# Substitutions in a minibinder against a penicillinase repressor

The starting design is a 64-residue, three-helix minibinder that lays its second and third helices against a mostly helical surface of a penicillinase repressor from Planctomycetota.

Target: MRSDLSRRERQIMEVIYQLGEPTANEIVAAMPDPLANATVRTQLRTLESKGVVKHRREGKQFVYFPAVPRKNAAVKAFRKVLEIFFGGSVEDALATHLADPKTKLSDDQVKRLRQLLKEHQTRGGK

Starting binder: MTDFEKFKKAFEKYRKTKDPKDFGMANFYLNMALDDYKNGLNHGHARKEIIKEALDFIEFVLSQ

Predicted complex (target, then binder):
Amino acid sequence: MRSDLSRRERQIMEVIYQLGEPTANEIVAAMPDPLANATVRTQLRTLESKGVVKHRREGKQFVYFPAVPRKNAAVKAFRKVLEIFFGGSVEDALATHLADPKTKLSDDQVKRLRQLLKEHQTRGGK
Amino acid sequence: MTDFEKFKKAFEKYRKTKDPKDFGMANFYLNMALDDYKNGLNHGHARKEIIKEALDFIEFVLSQ
């Protein structure tokens, strides 16, 4: 989703996060480097096509807000960590994490992990 | 500031406020920092530190 944002697309996203749900004109006014209004609007359309930003109508204007996949954001971040650092292997990532002497899992965390593995095996027909 | 440093700062704020806006900013910079690392732009940050901070964020989010 966020791979290949241009430098200007990143600046626009930073402004959106800073302002909350700005209009295009508010984004233009807050840009760290001056951009023409038409340029900002073109960049917003590109960000929308990439699924990074959404808009809604508020009166006669659009407001823009991040399309944050709130329920799945942590899963996506974890998947990225797996891909970048562990070749996509959950087993390797877990083994590495548990081998670190600073890692402390509570008894409740261990129980929840065991239960999750059991549920996964049941779905997979084991 | 690097994207990873911006992430750590945004995550520090999110830990305190638990505000969805602060979650969004932390998540944004984490994704940028991970993309930087993937593209060879780690800016001298240790692999272990990036992994640790990313996992701390993920765990914190899932605990909310």

On binder helix 2, M25, F28 and Y29 cover a patch formed by target M13, E14 and Y17. Further along, L34 and Y37 meet the target helix carrying K80, V81, I84 and F85. Binder helix 3 runs back along it, placing I51 on target F85 and F86, L55 on target F78 and L62 on target A74.

The structures and binding outcomes here are all in silico predictions, not measurements. Each design is made from the incumbent, the best design so far, and substitutions always refer to the binder.

1. K6E, F28E and Y37D together are predicted to be very damaging. F28 lies across target M13, E14 and Y17, whereas E28 only grazes Y17, and D37 keeps target F85 but loses I84. Putting charges in place of two aromatic rings probably outweighs any relief from ending the repulsion between binder K6 and target R10.

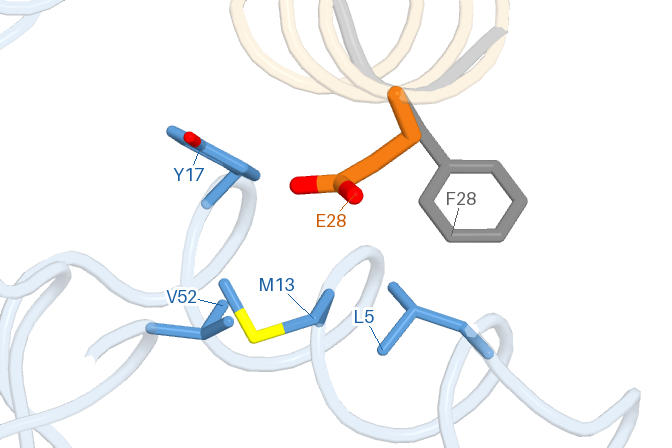
F28E near target M13 and Y17, with the old side chain overlaid in gray, the new one in orange and target residues in blue. Each close-up shows one of several predicted models, with close polar atoms joined by dashes; only those that persist from model to model count as bonds in the text.

2. The design with M25I, Y29W and A54Y scores below the start. I25 adds target P66 and Y54 reaches target V81 and F85, but W29 moves to target Y17, giving up the tyrosine's hydrogen bond to target E14. That loss may cost more than the new packing returns.

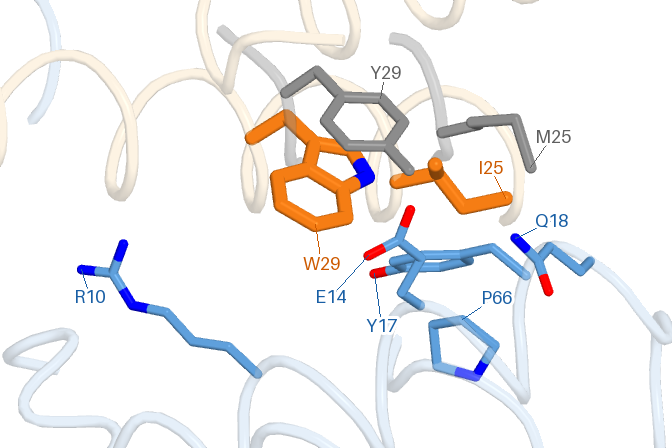
Y29W and M25I beside target E14, Y17 and P66.

3. E59F with L62F is predicted to be helpful, and this design becomes the incumbent. Where E59 only brushes target Q109, F59 rests on target L94 and H97. F62 keeps target A74 and adds V75. The two rings appear to extend the hydrophobic face of helix 3, though their contributions cannot be separated.

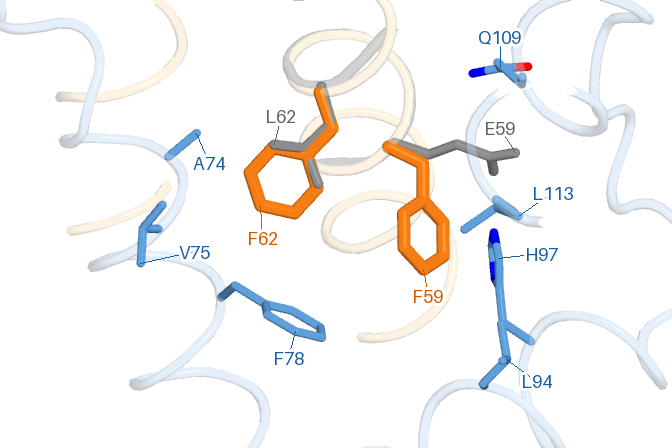
L62F and E59F among target A74, V75, L94 and H97, with the old binder overlaid.

4. L34I, D35S and I50M are predicted to be harmful. L34 touches target K80, V81 and I84, while the β-branched isoleucine retains only K80. Serine cannot keep the salt bridges from D35 to target R10 and K80. Since M50 still meets target F85, the helix 2 losses are the likelier cause.

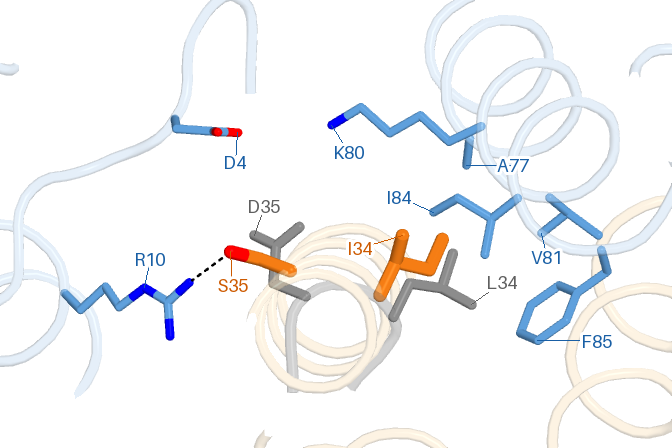
L34I and D35S with target R10, K80, V81 and I84.

5. With L30E and I51L, the design scores below the incumbent. L51 meets target F85 and F86 as isoleucine does, but binder L55 loses target F78. Position 30 makes only glancing contact either way, although a carboxylate near the nonpolar target A77 and V81 may be poorly solvated.

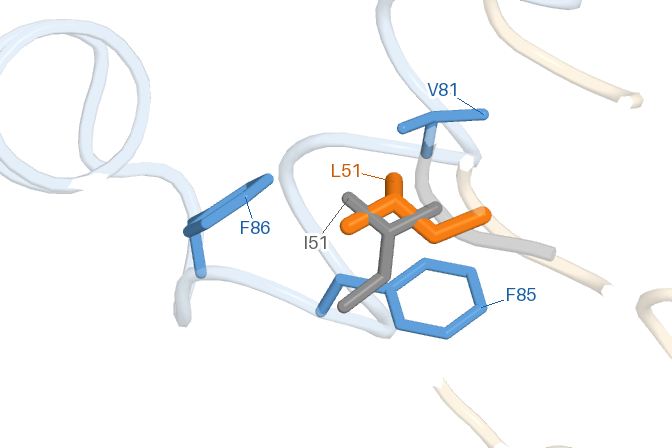
I51L beside target V81, F85 and F86.

6. I50M and I58M are predicted to be harmless but bring no clear gain, so the incumbent stays. M58 keeps target A77 and F78 and adds A74, while M50 largely slips off target F85. These small changes in nonpolar packing may cancel.

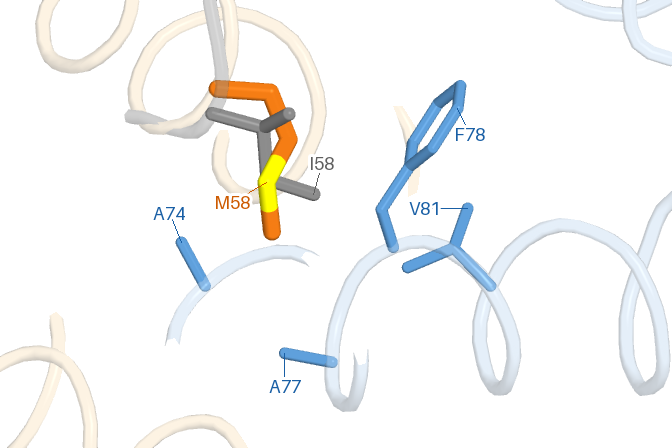
I58M among target A74, A77, F78 and V81.

7. The pair M25F and N27W is predicted to be damaging. F25 spreads from target Y17 to I16 and P66. W27, replacing a scarcely engaged asparagine, lies against target V68, P69 and A73 and hydrogen-bonds to the A73 backbone. These gains do not explain the result, but the backbone of binder G24 loses its hydrogen bond to target Y17, so the bulky rings may disturb how helix 2 sits.

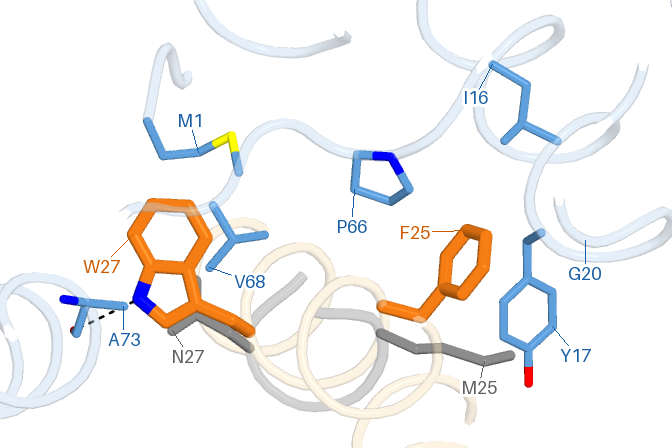
N27W and M25F with target I16, Y17, P66, V68 and A73.

8. F28Y combined with L55S scores far below the incumbent. L55 nestles against target F78, V81 and H97, whereas serine makes no lasting contact. Y28 trades target M13 for E14, and the binder shifts on the target. Emptying a hydrophobic site is a plausible cause, though the added hydroxyl at 28 may share the blame.

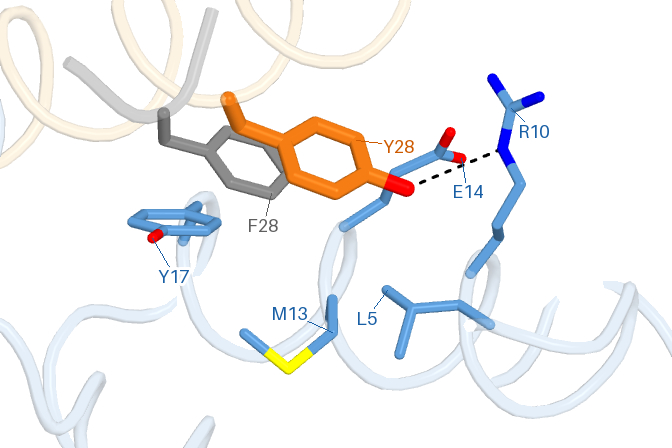
F28Y near target M13, E14 and Y17.

9. Y29Q, L34D and I51E are predicted to be very harmful. Q29 hydrogen-bonds to target E14, but D34 loses target K80 and V81, and E51 loses target F86. Both acids now face nonpolar side chains, target I84 and F85 respectively, which probably offer little in return for the water a carboxylate must shed.

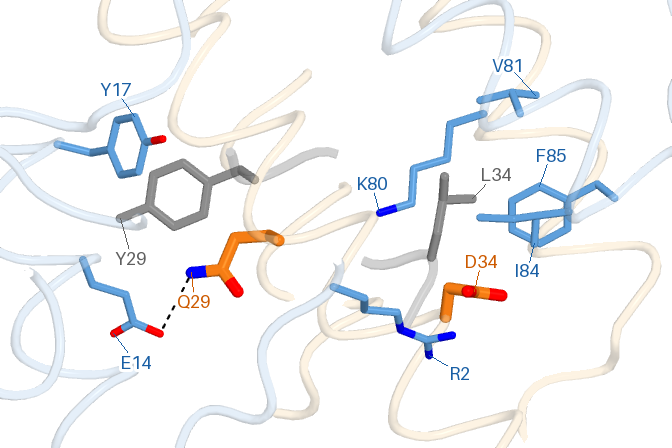
L34D and Y29Q with target E14, K80, V81 and I84.

10. K21F, I51A and V61A are predicted to be advantageous, and all three are carried forward. K21 has no stable partner, but F21 settles on target Y17 and P66. A51 still reaches target F85 and F86 despite its size, while A61 mostly withdraws from target A74. The new ring may supply the gain, or the alanines may let helix 3 fit more easily.

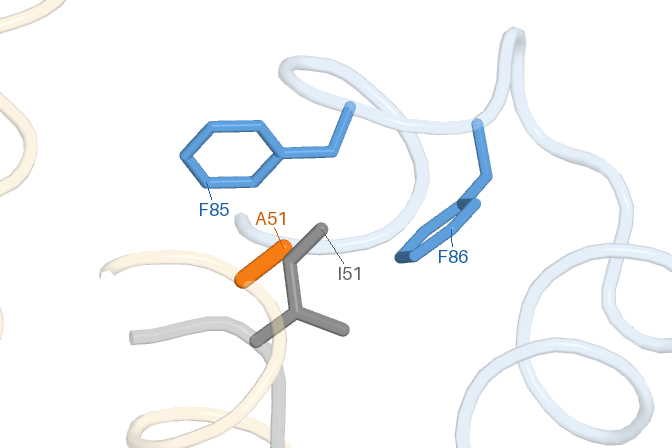
I51A beside target F85 and F86.

11. The design carrying F28Y, L34I and L55M scores far below the new incumbent. Each substitution is conservative, yet each sheds contacts: Y28 loses target R10 and E14, I34 loses target V81, and M55 loses target T96. At least one of these sites seems to need a particular shape as well as a hydrophobic side chain.

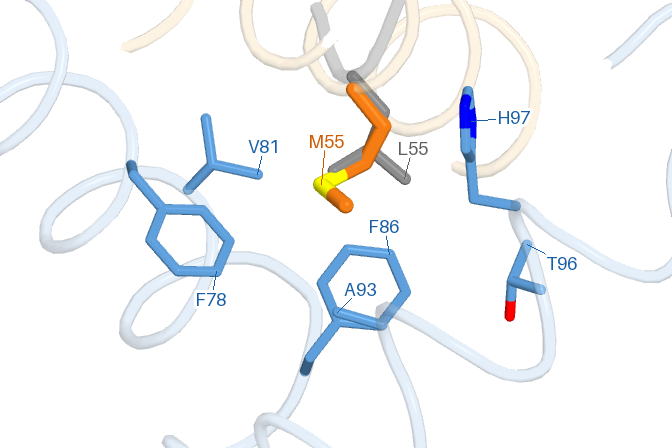
L55M among target F78, V81, F86, A93, T96 and H97.

12. Together, M25K, K52R and D56S score above the incumbent, and this design takes its place. K25 lies on target Y17 as methionine does, presumably through its aliphatic stem. R52 touches target D100 without the lysine's salt bridge, and position 56 stays peripheral. These contacts hardly explain the gain, which may come indirectly from a new salt bridge between binder E53 and target K102 and a hydrogen bond between the binder A61 backbone and target R70.

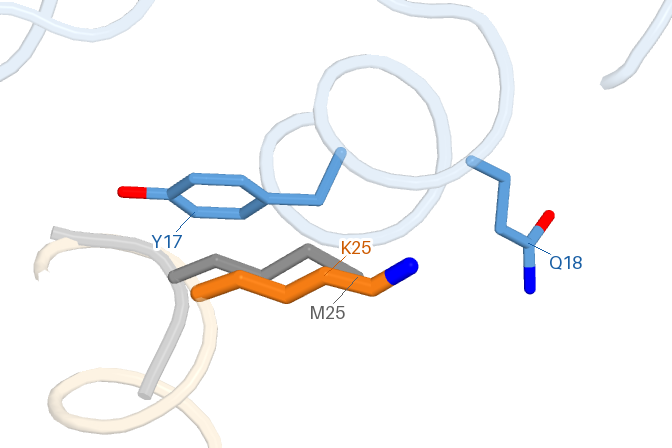
M25K beside target Y17 and Q18.

13. N27H and N31Y are predicted to be tolerated, about level with the incumbent, and are not kept. Both asparagines only skim the surface, whereas H27 hydrogen-bonds to the target backbone at A73, and Y31 at K76 and A77. However, binder D35 loses its salt bridge to target K80 and binder L34 leaves target V81, which may offset the new bonds.

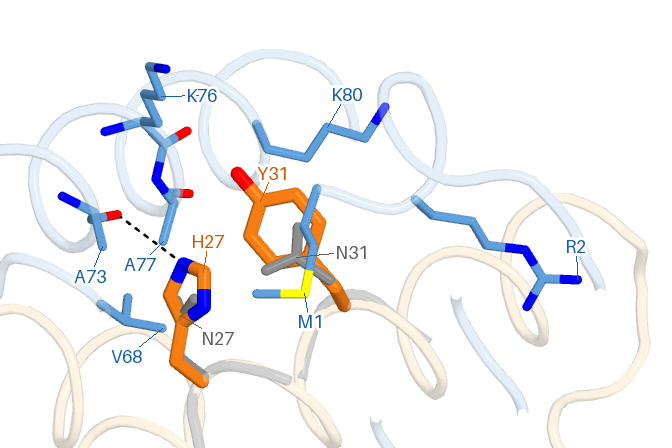
N31Y and N27H with target A73, K76, A77 and K80.

14. I50L with L55W is predicted to be harmful. L50 stays on target F85. W55 keeps most of the leucine's partners but loses target T96, while binder A51 comes off target F86 and binder F59 off target F78. The indole may be too large to fit without displacing its neighbors.

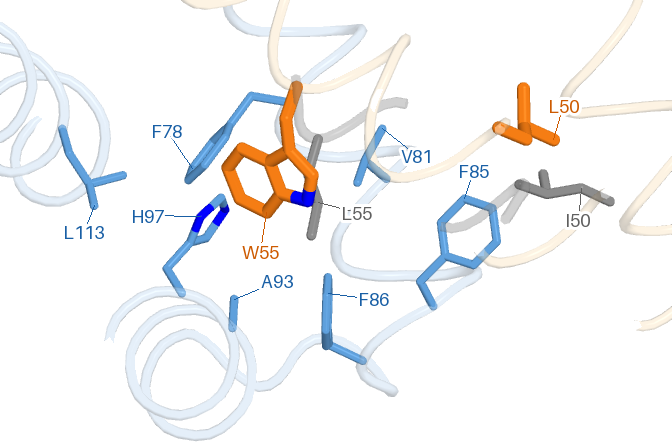
L55W and I50L among target F78, V81, F85, F86 and H97.

15. N27E, Y29K and A61M are predicted to be severely damaging. K29 replaces the tyrosine's packing and hydrogen bond at target E14 with a salt bridge. M61 meets target A74 but loses the backbone hydrogen bond to target R70, and position 27 remains marginal. The size of the drop is hard to explain locally, but binder L34 also loses target V81 and binder L55 loses target F78, suggesting a loosened core.

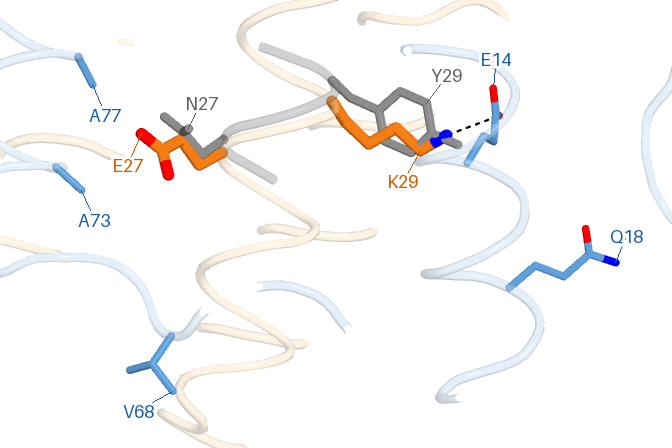
N27E and Y29K near target E14, A73 and A77.

16. With K25M, F28L and L55Q, the design scores far below the incumbent. Positions 25 and 28 keep their partners, although leucine offers less surface than phenylalanine. Q55 retains target F86 and hydrogen-bonds to the target A93 backbone, but loses target F78, V81, T96 and H97. A polar amide in this largely nonpolar pocket is the likeliest culprit.

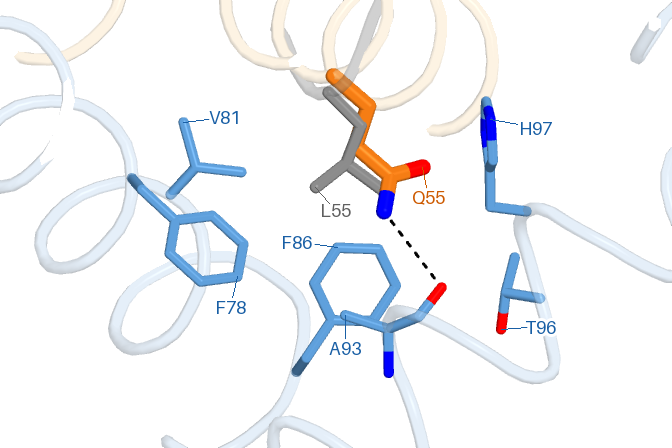
L55Q among target F78, V81, F86, A93, T96 and H97.

The best overall is design 12, which carries K21F, M25K, I51A, K52R, D56S, E59F, V61A and L62F. It scores far above the start, and its interface is predicted with confidence.

Final binder: MTDFEKFKKAFEKYRKTKDPFDFGKANFYLNMALDDYKNGLNHGHARKEIAREALSFIFFAFSQ

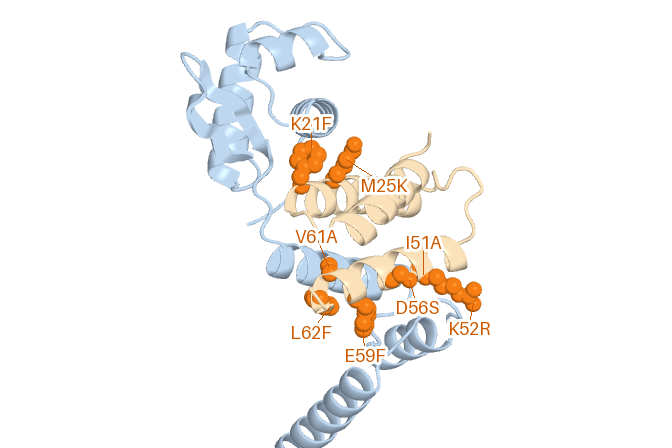
The final complex, with the target in pale blue, the binder in pale orange and side chains that differ from the start as orange spheres.

The predictions favor a binder built around three hydrophobic anchors: F28 across target R10, M13, E14 and Y17; L34 against target K80, V81, I84 and F85; and L55 in the pocket of target F78, V81, F86, A93, T96 and H97. Every design that alters one of them scores lower, even with a similar side chain, although none is changed alone.

Around these anchors, the favored designs add phenylalanines at the edges, with F21 on target Y17 and P66, F59 on target F78 and H97, and F62 on target A74, V75 and F78. They keep Y37 on target I84 and F85, and polar links from Y29 to target E14, D35 to target K80 and the G24 backbone to target Y17. Alanine suffices at binder positions 51 and 61, and lysine is accommodated at 25.

The predictions argue against acidic or polar residues facing the nonpolar stretch from target F78 to F86, tryptophan at binder position 55, and large rings at binder positions 25 and 27 together. New contacts appear to help most when they leave the anchors and polar links in place.